Nanobody mutations against an ArpU family regulator

The target is an ArpU family phage transcriptional regulator from Lactobacillus.

Target sequence: MAGFMGVKIVSLADLNFDKEKTISKAKNFLENDFPDIMNYSGLPVTYLSSPLLDPTGVHGGGNVNRQPDQFLKAIEQQDKYDAIVKDCENATRAVVEAMNSCPDTERDPYRKILVRRYVKNDFAQWIYNDMNYSPRTYGRKRDEALYIFAQHLERYRKKYNAERLIPVLMVHG

Starting nanobody, numbered sequentially rather than by an antibody scheme: QLQLVESGGGLVQAGGSMRLSCAASRNISDGSVGWHRQAPGKQRELVAKIFPVFTIYADSVKGRFTISRDNTKNTVYLQMNSLKVEDTAVYYCAAYDRDTGERYWGQGTQVTVSS

Modelled complex:
Amino acid sequence: MAGFMGVKIVSLADLNFDKEKTISKAKNFLENDFPDIMNYSGLPVTYLSSPLLDPTGVHGGGNVNRQPDQFLKAIEQQDKYDAIVKDCENATRAVVEAMNSCPDTERDPYRKILVRRYVKNDFAQWIYNDMNYSPRTYGRKRDEALYIFAQHLERYRKKYNAERLIPVLMVHG
Amino acid sequence: QLQLVESGGGLVQAGGSMRLSCAASRNISDGSVGWHRQAPGKQRELVAKIFPVFTIYADSVKGRFTISRDNTKNTVYLQMNSLKVEDTAVYYCAAYDRDTGERYWGQGTQVTVSS
Repeated sequence: MAGFMGVKIVSLADLNFDKEKTISKAKNFLENDFPDIMNYSGLPVTYLSSPLLDPTGVHGGGNVNRQPDQFLKAIEQQDKYDAIVKDCENATRAVVEAMNSCPDTERDPYRKILVRRYVKNDFAQWIYNDMNYSPRTYGRKRDEALYIFAQHLERYRKKYNAERLIPVLMVHG
Repeated sequence: QLQLVESGGGLVQAGGSMRLSCAASRNISDGSVGWHRQAPGKQRELVAKIFPVFTIYADSVKGRFTISRDNTKNTVYLQMNSLKVEDTAVYYCAAYDRDTGERYWGQGTQVTVSS
């Protein structure tokens, strides 16, 4: 077994995580806070639903309207608004990239479940009918997906500097 | 179990100010805390939400309301200025219970703005 040069990821086996509370916290974040964050980001659902986020596909639409005469207070308010939108964009990308890092196979369609449920806002019944799952099997697969997502999200929170909007979802036992 | 207690509501004239408090029974600083309101016959709506250094406001209250947090008292505040009759509602706070990951609501506090 080769050690990584300067990077050693300690697996979940070395941490005492509470799986059920982690899943519950992830579910509540995706249901209650993420919709607000995603809405303020302005990123289109079709872009966020892609398994590979293409940065060139979204950046081409924004033009800054030049206004030569603005009050200083109005300029400061616009700068604060732009920063909030940018923070929400970064947080949305962090969440979706964490989803895209989850397995997406016929047996373990975790990415697909998360994107359909929490990005597209499809009803759970549509999702499990399309996958030929019972409601109970869907719930189990969704919970597995939420736990794997919570593990991945920690890295993407940091990558996108999104800790101000996205709490730590992994709960210690 | 997390308990949230709102206070500070009452009757105020239009143009006046009021501060609401949401006292939590334990630390709520690692997630979002929100103020919501429900006017008679209307759906409950988000008023303001505070993340650890970042806030979101409903368009209808921007510039008039300020949400803030005092972590030493486990309390979140909503300062409401330039109140309008349309702000009349029951105001609720909501926060996550860190131990269960579930969102809890307080009992609500009535704010009545008279013309």

All structures and binding effects here are computed estimates, and only experiments could confirm them.

Step 1, I56L+E102Q, is predicted to weaken binding. In the starting binder, I56 in CDR2 rests against target Y40, while E102 in CDR3 only grazes target S24 and N28. The variant has no reliably modelled pose, and the two mutations cannot be judged separately. The starting design remains the running best.

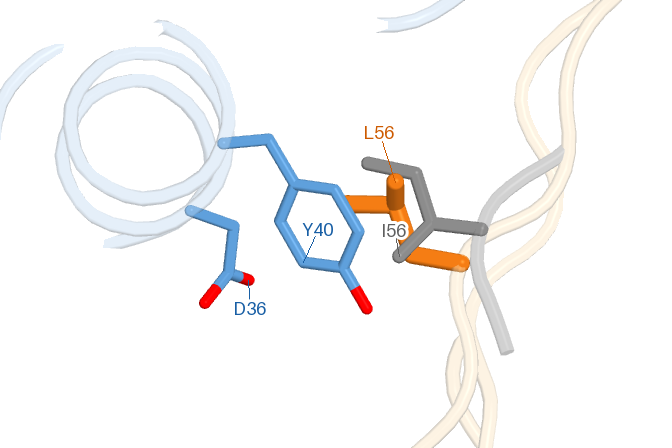
Binder mutation I56L, with the old side chain in gray, the new one in orange, and target D36 and Y40 in blue. Only one of the repeated predictions is pictured each time, with dashes for its possible hydrogen bonds; the text counts only contacts that most of the models share.

Step 2 makes P52R in CDR2 and gives a poorer predicted binder. The proline lies at the edge of contact with target R164. Arginine loosens the backbone and brings positive charge near that arginine, either of which might be costly, but the new pose is too uncertain to tell. The mutation is dropped.

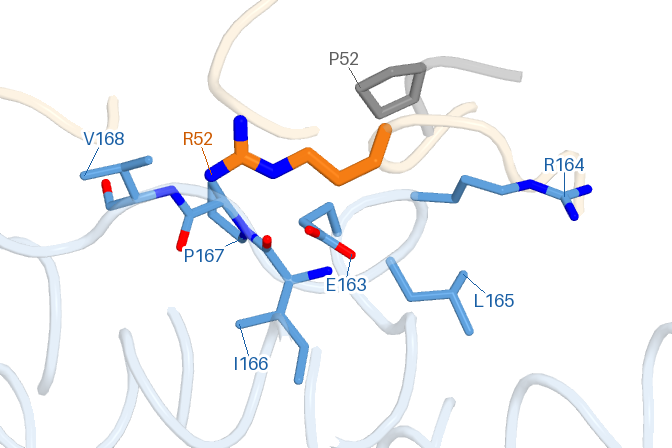
P52R laid onto the earlier design's pose, beside the target loop from E163 to V168.

Step 3, F51Y in CDR2, leaves predicted binding about the same. The phenylalanine lies against target D33, I37 and L165. Tyrosine instead sits against target D33 and D36, hydrogen bonding to D36 and the D33 backbone. The pose shifts: binder F54 reaches target Y40, and binder K49 loses its salt bridge to target D33. Gains and losses appear to cancel, and F51 stays.

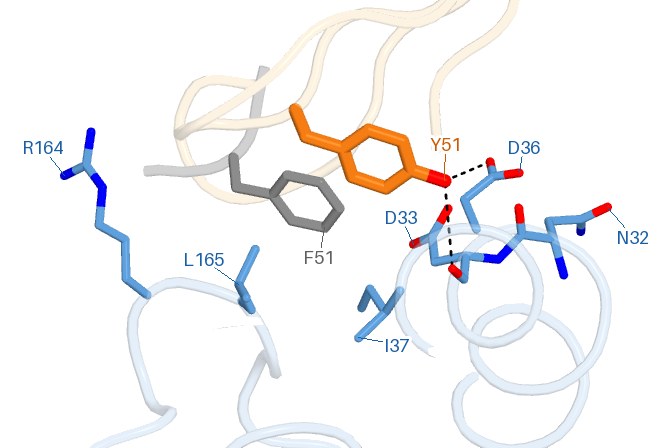
F51Y among target residues including D33, D36, I37 and L165.

With F51W+E102K in step 4, the modelled interface deteriorates sharply. Tryptophan may be too large for the space by target D33, I37 and L165, while lysine reverses a charge on the fringe of the interface. With no dependable pose and neither mutation tried alone, the cause remains open. Both are discarded.

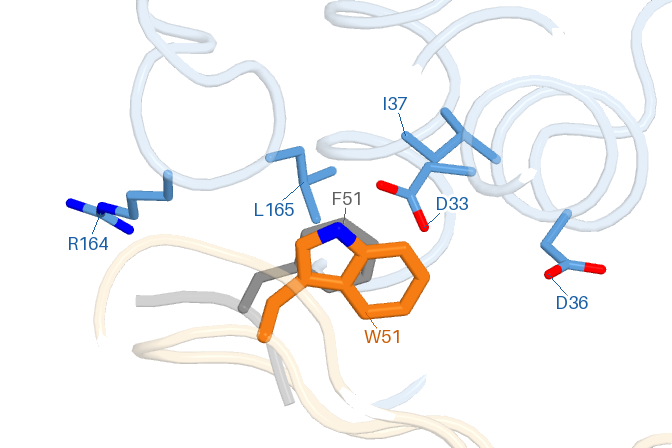
F51W with target D33, D36, I37, R164 and L165.

Step 5, I56E, is expected to give a much weaker binder. A carboxylate replaces the hydrocarbon that meets target Y40, and it would lie near the acidic target D36. Lost hydrophobic contact and charge repulsion are plausible causes, though the variant cannot be placed with confidence. The running best is unchanged.

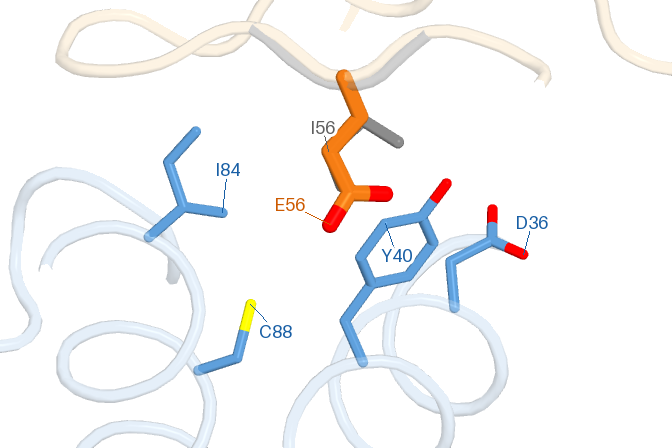
I56E laid onto the earlier design's pose, with target D36, Y40, I84 and C88.

Step 6 tries I56W, which is predicted to bind far more weakly and is set aside. Again there is no trustworthy pose. Since tryptophan is largely hydrophobic, the spot beside target Y40 seems to need a particular size and shape as well as a nonpolar surface.

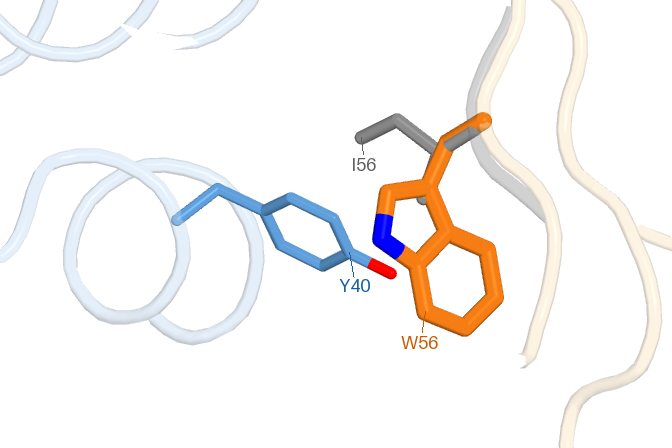
I56W laid onto the earlier design's pose, next to target Y40.

Step 7, V53P in CDR2, is predicted to weaken binding greatly. The valine leans on target R164. Proline removes a backbone NH and restricts the loop's geometry, so it may disturb the neighbouring binder residues too, although the new contacts are unresolved. V53 is retained.

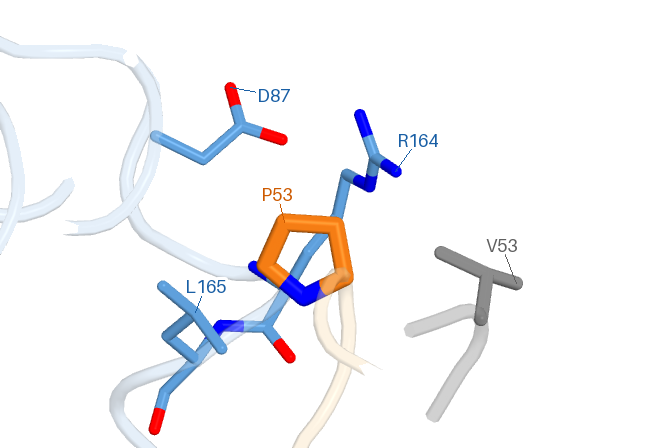
V53P laid onto the earlier design's pose, with target D87, R164 and L165.

In step 8, G101A in CDR3 makes no appreciable difference to predicted binding. The backbone hydrogen bond to target N28 survives, and the added methyl group touches target K25. There appears to be room for a small side chain but little reward for it, so the running best keeps glycine.

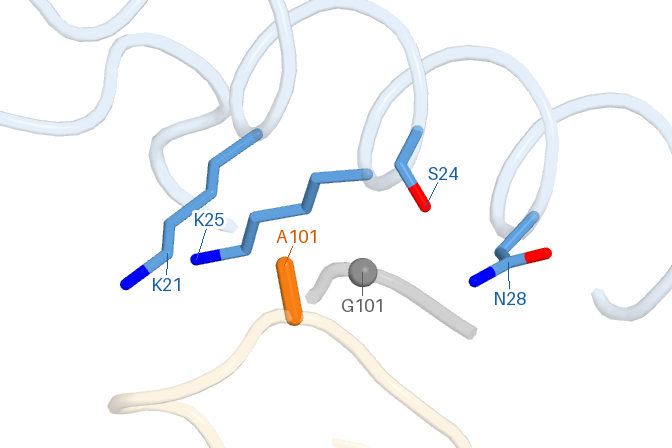
G101A with target K21, S24, K25 and N28.

Step 9 combines P52R+R98Y and is predicted to strengthen binding. Where proline hardly reached the target, R52 hydrogen bonds to the backbone of target E163 and R164 and lies along R164, L165 and P167. In CDR3, R98 had no lasting contact, whereas Y98 nestles among target K25, N28, F29 and P167 and hydrogen bonds to D33. The pose shifts, bringing binder F54 onto target Y40. In exchange, binder F51 leaves target L165, binder G101 loses its bond to target N28, and binder R103 no longer rests on target N32.

P52R alone was unfavourable in step 2, so R98Y makes the difference between those two variants, perhaps by settling a pose in which the arginine can reach the target loop. R98Y by itself is untested. The double mutant becomes the running best.

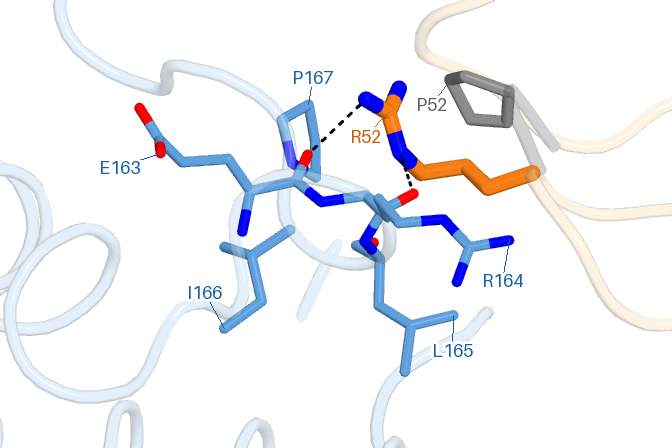
P52R with target E163, R164, L165, I166 and P167.

After F54L in step 10, the modelled interface improves greatly. This CDR2 phenylalanine touched target Y40, I84, C88 and L165; leucine keeps C88 and otherwise meets D36 and I37. A smaller, more flexible hydrophobic side chain probably fits between these helical residues better than a flat ring does. F54L joins the running best.

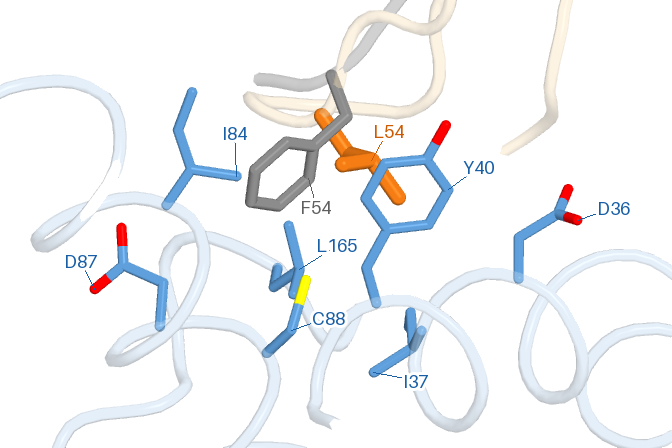
F54L among target residues including D36, I37, Y40, I84 and C88.

Step 11 tries I56W on this new background and yields a poorer predicted binder. Isoleucine sits against target D36 and Y40, and tryptophan leaves them for target N65. Binder L54 gains contact with target L165 and the binder T55 backbone bonds to target Y40, but binder K49 loses its salt bridge to target D33. As in step 6, the large ring seems a poor match for the site, and I56 stays.

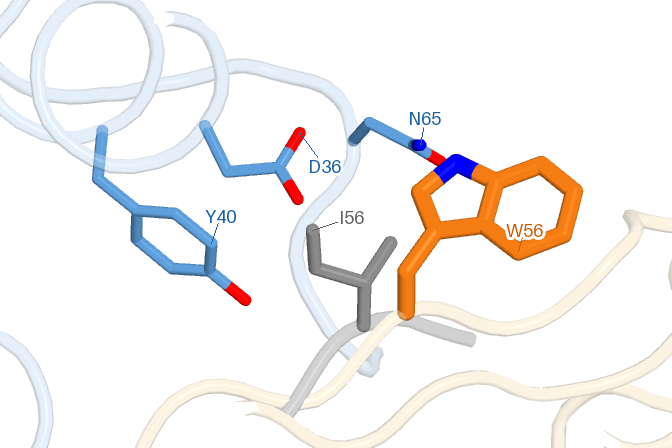
I56W with target D36, Y40 and N65.

Step 12, S32R in CDR1, is predicted to bind much more weakly. The serine hydrogen bonds to target N32 and D33. Arginine bonds to target N28, lies against N32 and forms a salt bridge with D33, yet binder K49 loses its own bridge to that aspartate and binder F51 comes off target I37. The long side chain probably makes its contacts at its neighbours' expense. It is not kept.

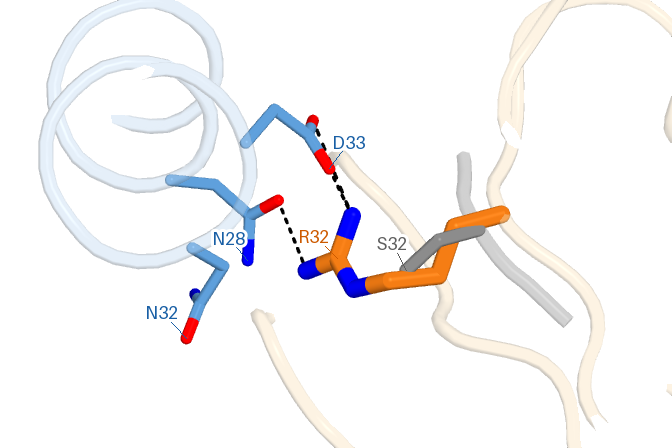
S32R with target N28, N32 and D33.

Step 13 makes R52N, and the result is expected to be a far weaker binder. Arginine, despite sitting near the like charge of target R157, bonds to the backbone of target E163 and R164 and stretches across L165, I166 and P167. Asparagine reaches only target R164, touching it and bonding to its backbone. Arginine's reach and hydrogen bond donors apparently outweigh any repulsion, and R52 remains.

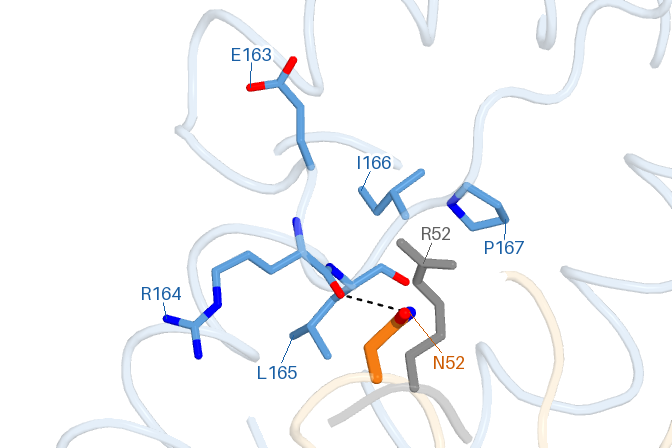
R52N beside the target loop from E163 to P167.

Step 14, F51V+G101I, is predicted to weaken binding substantially. In the running best, F51 contacts target F29, D33, I37 and P167, of which valine keeps only D33. Binder G101 only brushed target N28, and isoleucine there meets target S24. Binder D30 loses its salt bridge to target K25 and its contact with P167, and binder K49 loses its bridge to target D33. Valine may be too small or isoleucine too bulky, but the pair does not show which. Neither is carried forward.

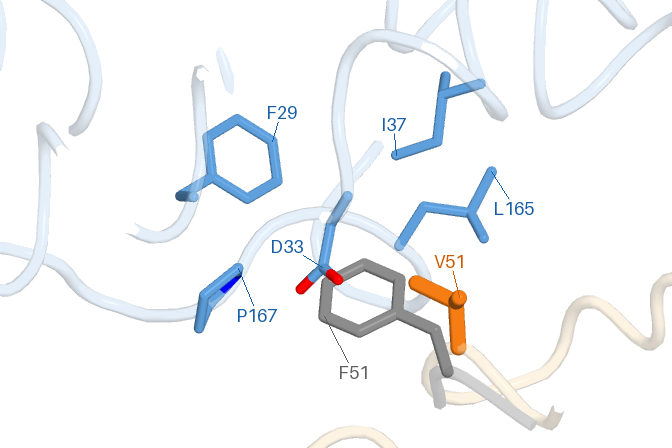
F51V with target F29, D33, I37, L165 and P167.

Step 15, F51I, is predicted to bind more tightly. Isoleucine gives up the ring's contacts with target F29, I37 and P167 and sits against D33 and D36. Binder D99 gains contact and a salt bridge with target K25, and binder R52 is no longer close to target R157. Meanwhile binder L54 loses target D36, and binder Y98 loses target K25. The contacts at position 51 do not themselves explain the gain, which may come from the more favourable arrangement of charges elsewhere. F51I is kept.

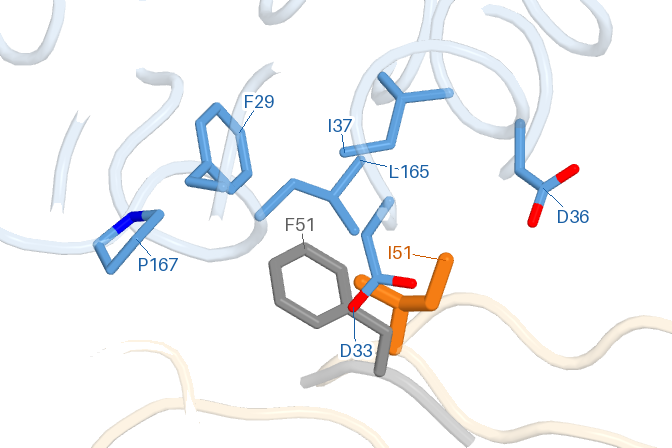
F51I with target F29, D33, D36, I37, L165 and P167.

The best design overall is F51I+P52R+F54L+R98Y. It is a far better predicted binder than the starting nanobody, and its interface is modelled with confidence.

Final sequence: QLQLVESGGGLVQAGGSMRLSCAASRNISDGSVGWHRQAPGKQRELVAKIIRVLTIYADSVKGRFTISRDNTKNTVYLQMNSLKVEDTAVYYCAAYDYDTGERYWGQGTQVTVSS

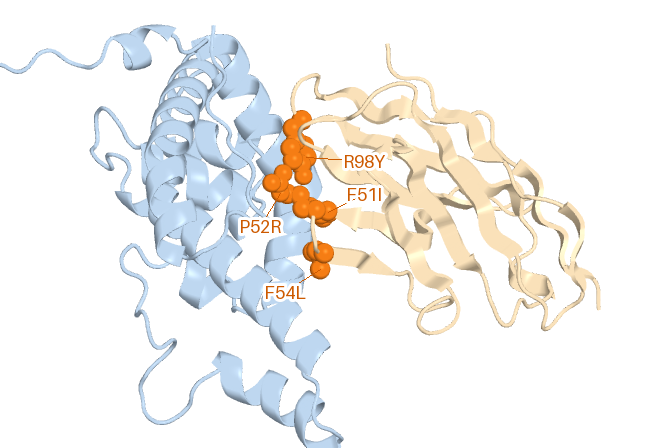
The whole final complex, with the target in pale blue, the binder in pale orange and the side chains that differ from the start as orange spheres.

The predictions favor a binder whose CDR2 spans the target's helices and its E163 to P167 loop. On the helices they prefer medium-sized aliphatic side chains: binder I51 against target D33 and D36, binder L54 against target I37, Y40 and C88, and binder I56 against target D36 and Y40. On the loop they prefer binder V53 beside a long hydrogen bond donor, R52. That arginine is favored in company with binder Y98, whose ring lies between target F29 and P167 and which hydrogen bonds to target D33.

Polar contacts complete the modelled interface. Binder K49 pairs with target D33 and D36, the small binder S32 bonds to target D33, and binder D30 and D99 pair with target K25. Binder Y96 and R103 cover the patch at target N28 and N32.

The predictions argue against glutamate or tryptophan at binder position 56, proline at 53, a long arginine at 32, and shortening R52 to asparagine once Y98 is present. They also favor judging each mutation in context, since a new contact can cost an existing one, and a mutation that fares poorly alone can be valuable with a partner.